Antibody variants against BolA-like protein 3

The target is arthropod BolA-like protein 3: MLTIVLKNFVLLFQLWRNSYHVFRSVSQITTKPETRISDILRREFPKATEIVVNDISGGCGAMFEIHLKAEEFNGLNTVKQHMKVNDVLKNEIKDMHGIRIYTQPVVPSK

The starting antibody Fv, with its heavy (HC) and light (LC) chains each numbered sequentially: VH: EVQLVESGGGLVQPGGSLRLSCAASGFTVRDDLMHWVRQAPGKGLEWVAVIYAKISVTAYADSVKGRFTISADTSKNTAYLQMNSLRAEDTAVYYCARDRLNSPIGLDYWGQGTLVTVSS VL: DIQMTQSPSSLSASVGDRVTITCRASQDIGTYLAWYQQKPGKAPKLLIYSASSLHSGVPSRFSGSGSGTDFTLTISSLQPEDFATYYCQQNRNLRVTFGQGTKVEIK

Modelled complex:
Amino acid sequence: MLTIVLKNFVLLFQLWRNSYHVFRSVSQITTKPETRISDILRREFPKATEIVVNDISGGCGAMFEIHLKAEEFNGLNTVKQHMKVNDVLKNEIKDMHGIRIYTQPVVPSK
Amino acid sequence: EVQLVESGGGLVQPGGSLRLSCAASGFTVRDDLMHWVRQAPGKGLEWVAVIYAKISVTAYADSVKGRFTISADTSKNTAYLQMNSLRAEDTAVYYCARDRLNSPIGLDYWGQGTLVTVSS
Amino acid sequence: DIQMTQSPSSLSASVGDRVTITCRASQDIGTYLAWYQQKPGKAPKLLIYSASSLHSGVPSRFSGSGSGTDFTLTISSLQPEDFATYYCQQNRNLRVTFGQGTKVEIK
């Protein structure tokens, strides 16, 4: 499924599908929101095996989608997993219009 | 050693109010979920409310929503249940219980309970 | 809310008997289920979490099984101290709910 509605958060529209994203060769020396969020998640979830942060507002920095797979989630229900992410990103979430969170525990290879 | 001690129960008239306290030691109330669970005399367990104080998340059973308020004072390591507009069916022993955020373990520590009696 | 239904509501058994208590959820809760023991005048005590994991200090005669909607607590050889009321509880979501309880009495 492309879109999952999380109990604690409501999503996002594709009103910007017609917005032409100028092919961006500009690399900002300052930390992009996606990079800053990723750095926080990496620091606070040192056992994460997947961290993906995407701006889903067409580059406006208003809405983000986060995929986080981490051993810290093993055994926890989805609510506790999302509470941990909200806790870690408390200050960043204040500045967003929306956030889509996908969390997953690490599955043993067997 | 983890300990939870409830207090503030007593006899109250219908429509009255009480505030229950759950004093915790051996862990930090701010960092975990704290629940109130009640048990009417001779009846089963009924979940009442939960708080995660660190990010101010709360939830309530439909039977108490609008009348009860769960809160925490992290400086006192204490959770509270403010009960307003009390009714006879609110008569119960009220337990507080810890639900660790970082564990699947469930409600691993409970207090001994405090009795609330709502009677004319 | 997810409703939890226990069966039976009560049972009589002798020391040494194998006792089985079932719990059914109104919707799929995966393995997000705990079992509690409560003796008269006492707070509930956690026995089993995640459907089948024994809590620290709980005797190995207690076991849990199941996933989805159907769950079982088993006491393999009932002891005098096991006469109590047992509750299942789902914790799939923030709004946890309990079964109505199963009272285990001496025959």
């Amino acid at each position: 499924m492309l879109t999952i509605v999380l109990k604690n958060f409501v999503l996002l529209f594709q009103l910007w599908r017609n917005s032409y994203h100028v092919f961006r060769s500009v690399s900002q020396i300052t930390t992009k929101p996606e990079t800053r969020i990723s750095d926080i998640l990496r620091r606070e979830f040192p056992k994460a095996t997947e961290i993906v942060v995407n701006d889903i507002s067409g580059g406006c920095g208003a809405m983000f989608e986060i995929h986080l797979k981490a051993e810290e989630f093993n055994g926890l229900n989805t609510v506790k997993q999302h509470m941990k992410v909200n806790d870690v990103l408390k200050n960043e979430i204040k500045d967003m219009h929306g956030i889509r969170i996908y969390t997953q525990p690490v599955v043993p290879s067997k | 050693e983890v300990q939870l001690v409830e207090s503030g129960g007593g006899l109250v008239q219908p429509g009255g109010s009480l505030r229950l306290s759950c004093a915790a030691s051996g862990f930090t109330v701010r960092d975990d979920l704290m629940h109130w669970v009640r048990q009417a005399p001779g009846k089963g367990l009924e979940w009442v409310a939960v708080i995660y104080a660190k990010i101010s998340v709360t939830a309530y059973a439909d039977s108490v929503k609008g009348r009860f308020t769960i809160s925490a004072d992290t400086s006192k390591n204490t959770a509270y249940l403010q009960m307003n507009s009390l009714r006879a069916e609110d008569t119960a022993v009220y337990y507080c219980a810890r639900d660790r955020l970082n564990s699947p373990i469930g409600l691993d520590y409970w207090g001994q309970g405090t009795l609330v009696t709502v009677s004319s | 809310d997810i409703q939890m239904t226990q069966s039976p509501s009560s049972l009589s058994a002798s020391v040494g008997d194998r006792v089985t208590i079932t719990c059914r959820a109104s919707q799929d809760i995966g393995t997000y289920l705990a079992w509690y023991q409560q003796k008269p005048g006492k707070a509930p005590k956690l026995l089993i979490y995640s459907a089948s994991s024994l809590h620290s200090g709980v005797p190995s005669r207690f076991s849990g099984s199941g996933s989805g909607t159907d769950f079982t607590l088993t006491i393999s050889s009932l002891q005098p101290e096991d006469f109590a009321t047992y509750y299942c509880q789902q914790n799939r979501n923030l709004r946890v709910t309990f079964g109505q309880g199963t009272k285990v009495e001496i025959k």

Every structure here is computed, and every effect reflects a model's assessment of the interface rather than a measurement.

1. What happens when the starting design takes HC Arg100→Asn/Ser103→Thr, both in CDR-H3? Prediction: affinity decreases. Both original residues make hydrogen bonds to target Lys80 that involve backbone atoms. Such bonds can survive a side-chain swap, but this variant cannot be placed reliably on the target, so their fate is unknown. Either swap might alter the shape of the loop. The starting sequence remains the working design.

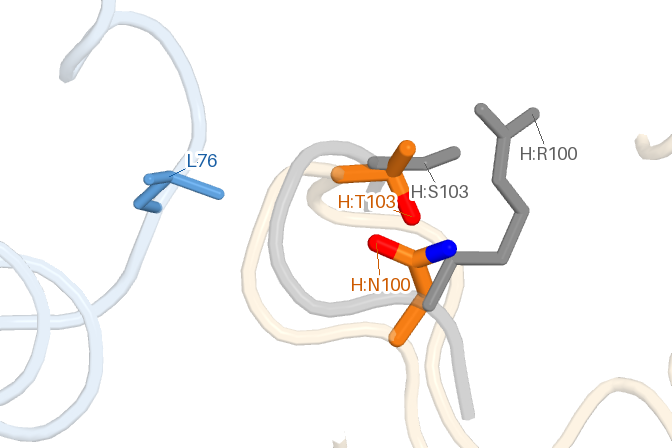
HC Arg100→Asn/Ser103→Thr near target Leu76, with old side chains gray, new ones orange and target residues blue. Throughout, dashed lines are the polar contacts of just the one model drawn; the text follows the consensus of the predictions, so the two can differ.

2. Can a hydrocarbon side chain replace an acid in CDR-H3, as in HC Asp99→Ile? Prediction: affinity decreases sharply, and the swap is dropped. Aspartate forms a salt bridge with target Lys80, which uncharged isoleucine cannot do. No dependable binding geometry emerges for the variant, but depriving that lysine of its partner is a likely cause.

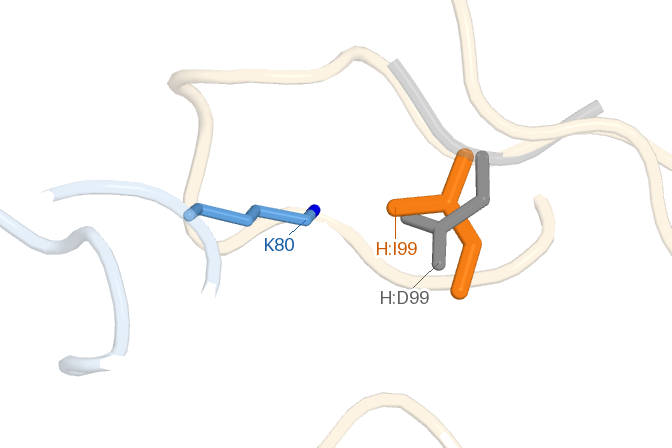
HC Asp99→Ile beside target Lys80, with the variant laid onto the earlier pose.

3. Suppose CDR-H3 gains an aromatic ring while CDR-L1 gives one up: what does HC Ser103→Phe/LC Tyr32→Ser do? Prediction: a large decrease in affinity. In the working design, HC Ser103 has its backbone hydrogen bond with target Lys80, while LC Tyr32 rests against target Leu76 and Asn77 and hydrogen-bonds to the Leu76 backbone. The variant's placement is uncertain. Crowding by phenylalanine and loss of the tyrosine's surface are both plausible causes, and neither swap is kept.

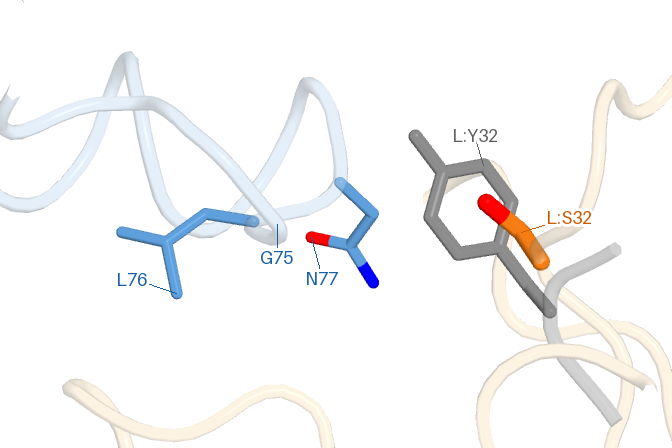
LC Tyr32→Ser with target Gly75, Leu76 and Asn77.

4. What follows from trimming two CDR-H2 side chains with HC Tyr52→Ala/Lys54→Ala? Prediction: affinity decreases greatly, so the working design stands. The tyrosine lies against target Met83. The lysine touches target Asp87, forms a salt bridge with it and has a backbone hydrogen bond with target Lys90. Alanine's methyl group probably replaces neither the packing nor the charge, although there is no trustworthy model of this complex to inspect.

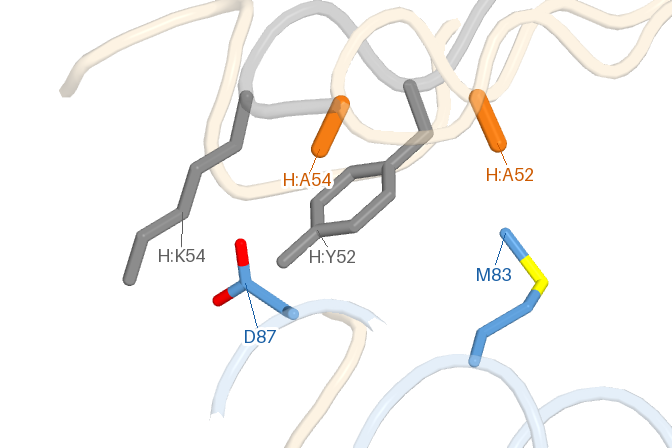
HC Tyr52→Ala/Lys54→Ala with target Met83 and Asp87.

5. Does moving a side-chain branch matter, as in HC Ile55→Leu in CDR-H2? Prediction: affinity increases. Isoleucine only grazes target Met83, Asn86 and Asp87, whereas leucine settles against them. The two side chains have the same size and similar hydrophobicity, so shape is the likely explanation: branching one carbon farther from the backbone seems to suit this face of the target helix. HC Leu55 joins the working design.

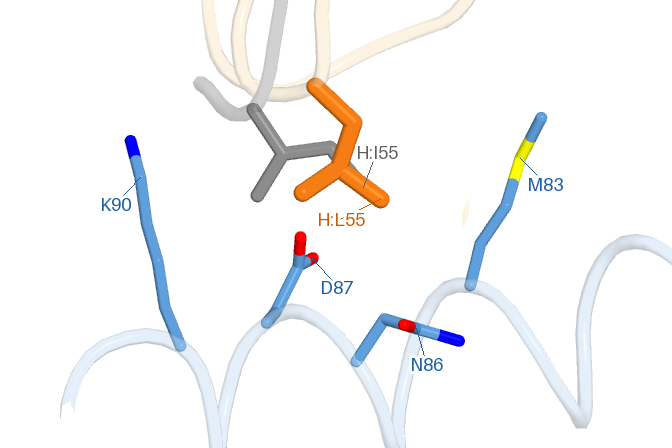
HC Ile55→Leu with target Met83, Asn86, Asp87 and Lys90.

6. How does the design respond to HC Arg30→Lys/LC Tyr32→His, in CDR-H1 and CDR-L1? Prediction: an increase in affinity. The arginine sits close to target Lys90, positive against positive, while the new lysine has no persistent target contact, which may ease repulsion. Histidine still lies against target Asn77 but gives up the tyrosine's packing and hydrogen bond at target Leu76. Neither swap can be credited alone, and both are carried forward.

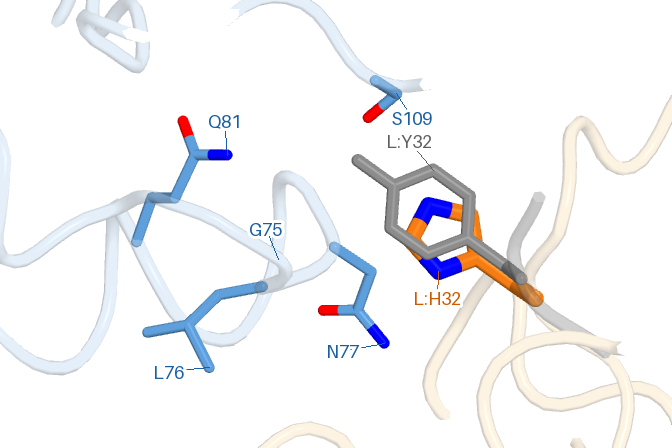
LC Tyr32→His with target Gly75, Leu76, Asn77, Gln81 and Ser109.

7. What if CDR-H2 and CDR-H3 each gain a charge through HC Tyr52→Arg/Asn102→Glu? Prediction: affinity decreases steeply. By now HC Tyr52 touches target Met83 and Asp87 and hydrogen-bonds to the latter. Arginine keeps the Met83 contact and forms a salt bridge with Asp87, while glutamate turns the asparagine's hydrogen bond to target Lys84 into a salt bridge. These contacts do not explain the loss. Perhaps the new pairs fail to repay the cost of stripping water from charged groups. The variant is set aside.

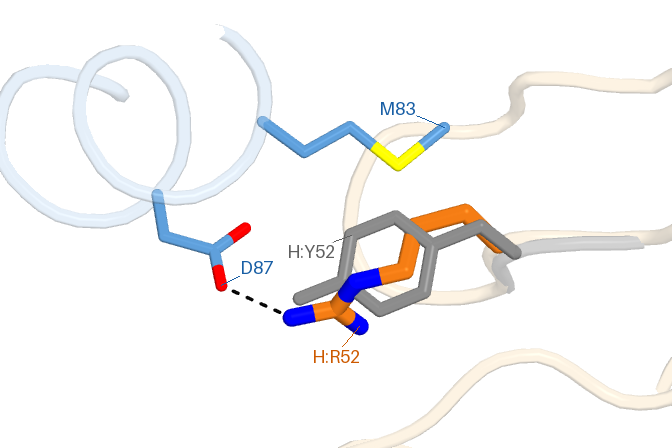
HC Tyr52→Arg with target Met83 and Asp87.

8. What comes of a larger ring in CDR-H2 and a stiffer backbone in CDR-H3, with HC Tyr52→Trp/Ser103→Pro? Prediction: affinity decreases markedly, and neither swap is retained. The antibody is modelled in a different pose. Tryptophan meets target Met63, His97 and Gly98 in place of Met83 and Asp87. Proline, lacking the serine's backbone hydrogen bond with target Lys80, merely brushes target His82. Either the bulk or the backbone constraint could disfavor the earlier arrangement.

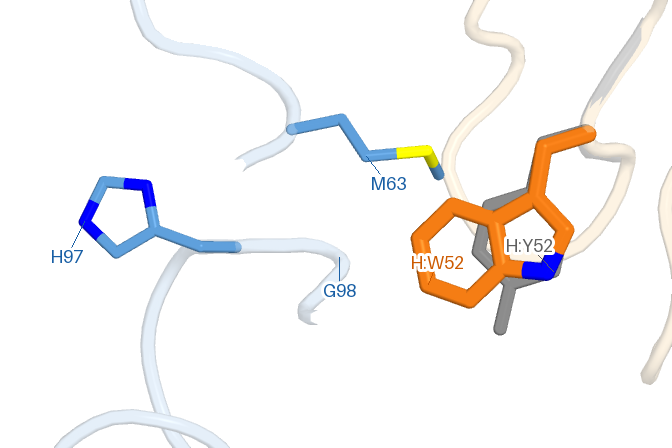
HC Tyr52→Trp with target Met63, His97 and Gly98, the old binder laid onto the new pose.

9. Within CDR-H3, what is the effect of HC Arg100→Asp/Leu101→Phe? Prediction: a large decrease in affinity, leaving the working design unchanged. Aspartate preserves the backbone hydrogen bond with target Lys80, and phenylalanine, like leucine, lies across target Lys80, Met83 and Lys84. The visible loss is elsewhere, as HC Leu33 comes away from target Met83. The bigger ring may disturb neighboring packing, though the charge reversal could also contribute.

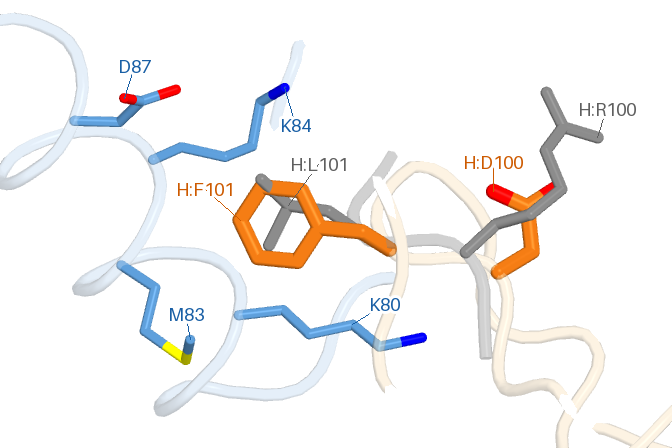
HC Arg100→Asp/Leu101→Phe with target Lys80, Met83, Lys84 and Asp87.

10. How does a broad aromatic side chain fare in CDR-H3, with HC Asp99→Trp? Prediction: affinity decreases sharply. Tryptophan cannot reproduce the salt bridge to target Lys80, and the model finds no convincing way to seat the variant. Since isoleucine and tryptophan differ in shape yet give the same outcome as single swaps, the missing carboxylate is the simplest inference. HC Asp99 stays.

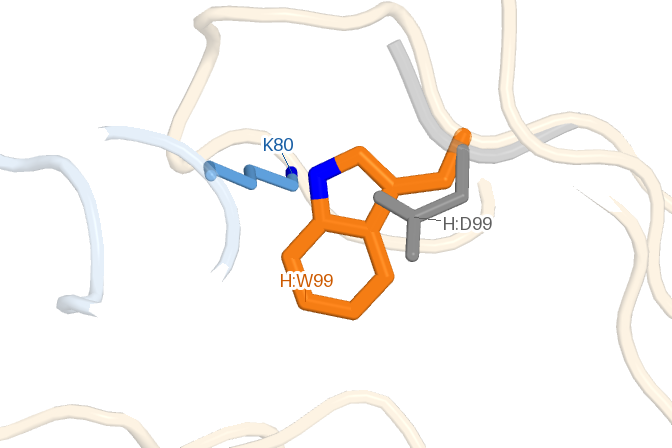
HC Asp99→Trp beside target Lys80, with the variant laid onto the earlier pose.

11. What about loosening CDR-H3 and reversing a charge in CDR-L3, through HC Pro104→Gly/LC Arg92→Glu? Prediction: affinity increases. Proline rests on target Gly75, whereas glycine only skims target Gly75, Leu76 and Lys80. The arginine hardly reaches target Asn77 and Thr78, but glutamate forms a salt bridge with target Lys110. Next to it, target Ser109 gains a backbone-to-backbone hydrogen bond with LC Thr31, plus packing and a hydrogen bond with LC His32. This hold on the target's tail plausibly explains the gain, and glycine's flexibility may help it form. Both swaps enter the working design.

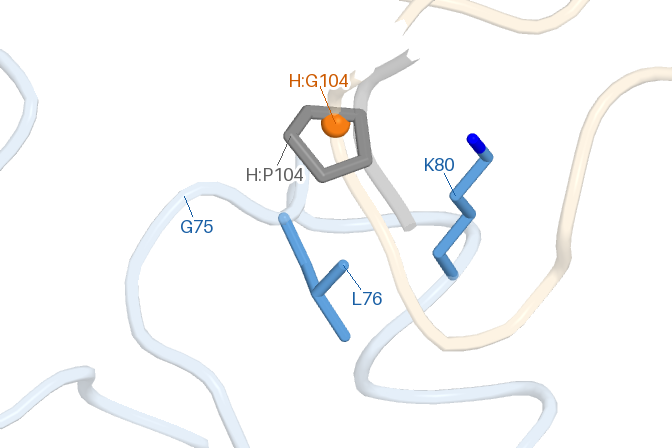
HC Pro104→Gly with target Gly75, Leu76 and Lys80.

12. What do prolines do in CDR-H2 and CDR-L1, as HC Leu55→Pro/LC Gly30→Pro? Prediction: affinity decreases greatly, and both are discarded. HC position 55 loses its hold on target Met83, Asn86 and Asp87, and HC Tyr52 lets go of Asp87, although HC Lys54 gains a salt bridge there. LC position 30 remains at the fringe of target Ser109 and Lys110, but LC Thr31 loses its backbone bond to Ser109. Proline's restricted geometry may therefore unsettle neighbors in both loops.

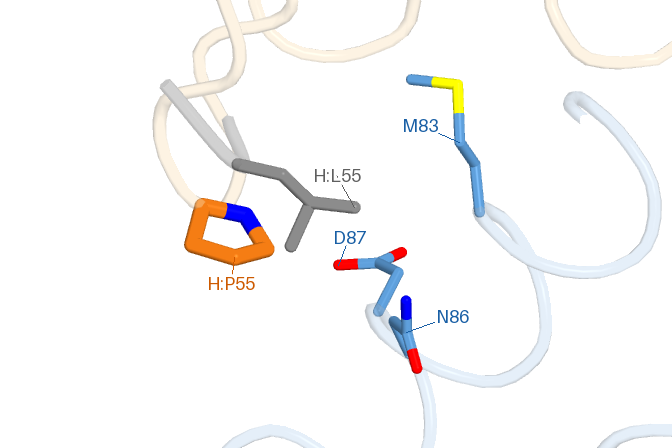
HC Leu55→Pro with target Met83, Asn86 and Asp87.

13. Where does adding rings to CDR-H3 and CDR-L3 lead, with HC Asn102→Tyr/LC Leu94→Phe? Prediction: a steep decrease in affinity. Tyrosine leans on target Lys84 without the asparagine's hydrogen bond. Phenylalanine touches target Val79 but misses target Met83, whereas leucine reaches both. Either loss could matter, and a larger side chain need not cover more of the target. The working design is unchanged.

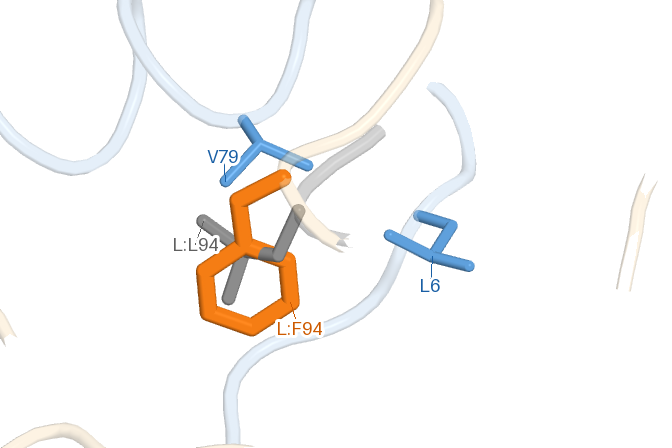
LC Leu94→Phe with target Leu6 and Val79, the old binder laid onto the new pose.

14. How does HC Leu55→Tyr/LC Ile29→Leu, in CDR-H2 and CDR-L1, compare with the working design? Prediction: affinity decreases strongly, so neither swap is adopted. Tyrosine hydrogen-bonds to target Asp87 and the Asn86 backbone, but of the leucine's packing against Met83, Asn86 and Asp87 it keeps only the last. HC Tyr52 also stops resting on Asp87. LC position 29 scarcely meets target Lys110 either way. The lost packing seems to outweigh the additions, which include an HC Lys54 salt bridge to target Asp87 and LC His32 contact with target Leu76.

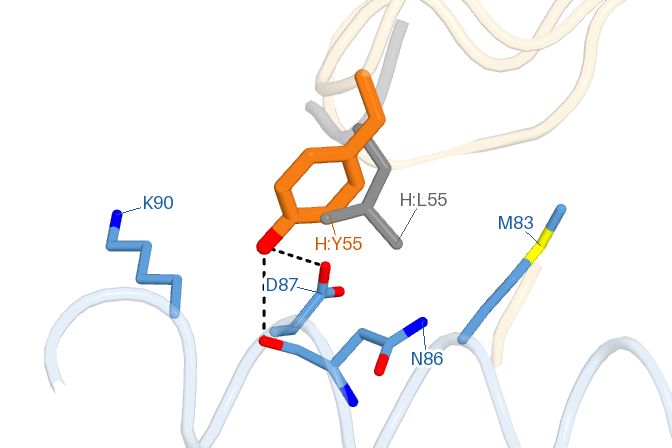
HC Leu55→Tyr with target Met83, Asn86, Asp87 and Lys90.

15. What results from an acid in CDR-H3 and a hydrophobic residue in CDR-L1, HC Arg100→Glu/LC Thr31→Ile? Prediction: affinity is essentially unchanged. Glutamate keeps the backbone hydrogen bond with target Lys80, and isoleucine keeps the one with target Ser109 while adding some packing there. Bonding through the backbone may make these positions tolerant. That casts suspicion on the phenylalanine in variant 9, though aspartate and glutamate need not behave alike. The swaps are not carried forward.

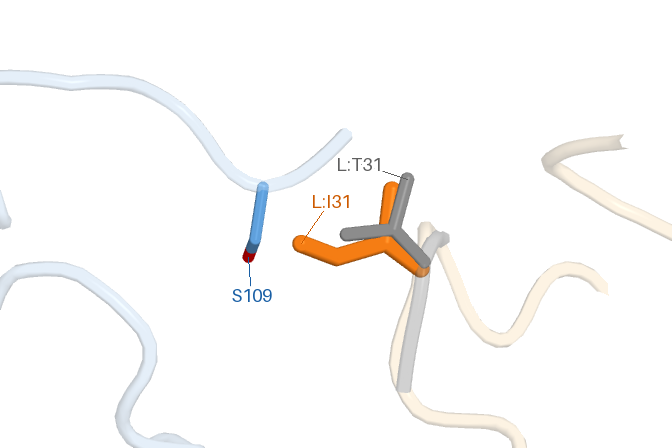
LC Thr31→Ile with target Ser109.

16. What happens if CDR-H2 gains bulk while CDR-H3 sheds it, with HC Tyr52→Trp/Leu101→Ser? Prediction: affinity decreases sharply. Tryptophan stays against target Met83 and Asp87 but lacks the tyrosine's hydrogen bond. Serine only grazes target Leu76 and Lys80, where leucine covers Lys80, Met83 and Lys84. Although HC Lys54 gains a salt bridge to target Asp87, the tail loosens: target Ser109 loses the LC Thr31 bond and LC His32 packing, and target Lys110 loses its bridge to LC Glu92. Changes at the helix apparently spread across the interface, and the variant is dropped.

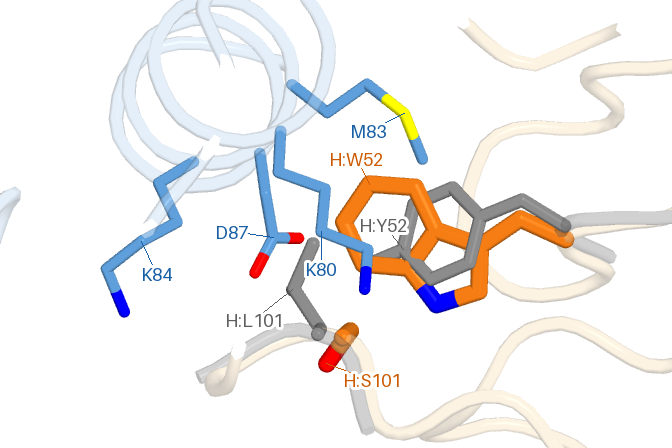
HC Tyr52→Trp/Leu101→Ser with target Lys80, Met83, Lys84 and Asp87.

The best design overall is variant 11, carrying HC Arg30→Lys/Ile55→Leu/Pro104→Gly and LC Tyr32→His/Arg92→Glu. Its predicted affinity increases greatly over the start, and its interface is modelled with confidence.

Its sequence: VH: EVQLVESGGGLVQPGGSLRLSCAASGFTVKDDLMHWVRQAPGKGLEWVAVIYAKLSVTAYADSVKGRFTISADTSKNTAYLQMNSLRAEDTAVYYCARDRLNSGIGLDYWGQGTLVTVSS VL: DIQMTQSPSSLSASVGDRVTITCRASQDIGTHLAWYQQKPGKAPKLLIYSASSLHSGVPSRFSGSGSGTDFTLTISSLQPEDFATYYCQQNENLRVTFGQGTKVEIK

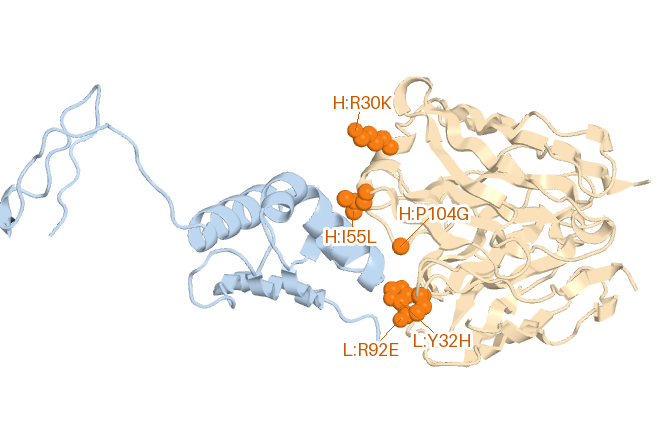
The whole final complex, with the target pale blue, the binder pale orange and side chains that differ from the start as orange spheres.

What, then, does this target want from a binder? The predictions favor closely fitted hydrophobic side chains around target Met83, supplied by HC Leu33, Tyr52, Leu55, Val57 and Leu101 and by LC Leu94. Polar partners surround that patch: the acid of HC Asp99 for target Lys80, the amide of HC Asn102 for target Lys84, and the hydroxyl of HC Tyr52 for target Asp87. Along the target's loops, they favor LC Asn91 and His32 at Asn77, LC Thr31 and His32 at Ser109, and an acid at LC position 92 for Lys110. The clearest evidence, from single swaps, supports aspartate at HC position 99 and leucine at HC position 55.

The predictions argue against removing that aspartate. With less certainty, because the swaps come in pairs, they also disfavor replacing HC Tyr52 or Ser103, or exchanging the interface leucines for aromatic rings, serine or proline. An extra salt bridge or hydrogen bond is no guarantee of higher predicted affinity, especially when the fit around target Met83 and Asp87 is disturbed.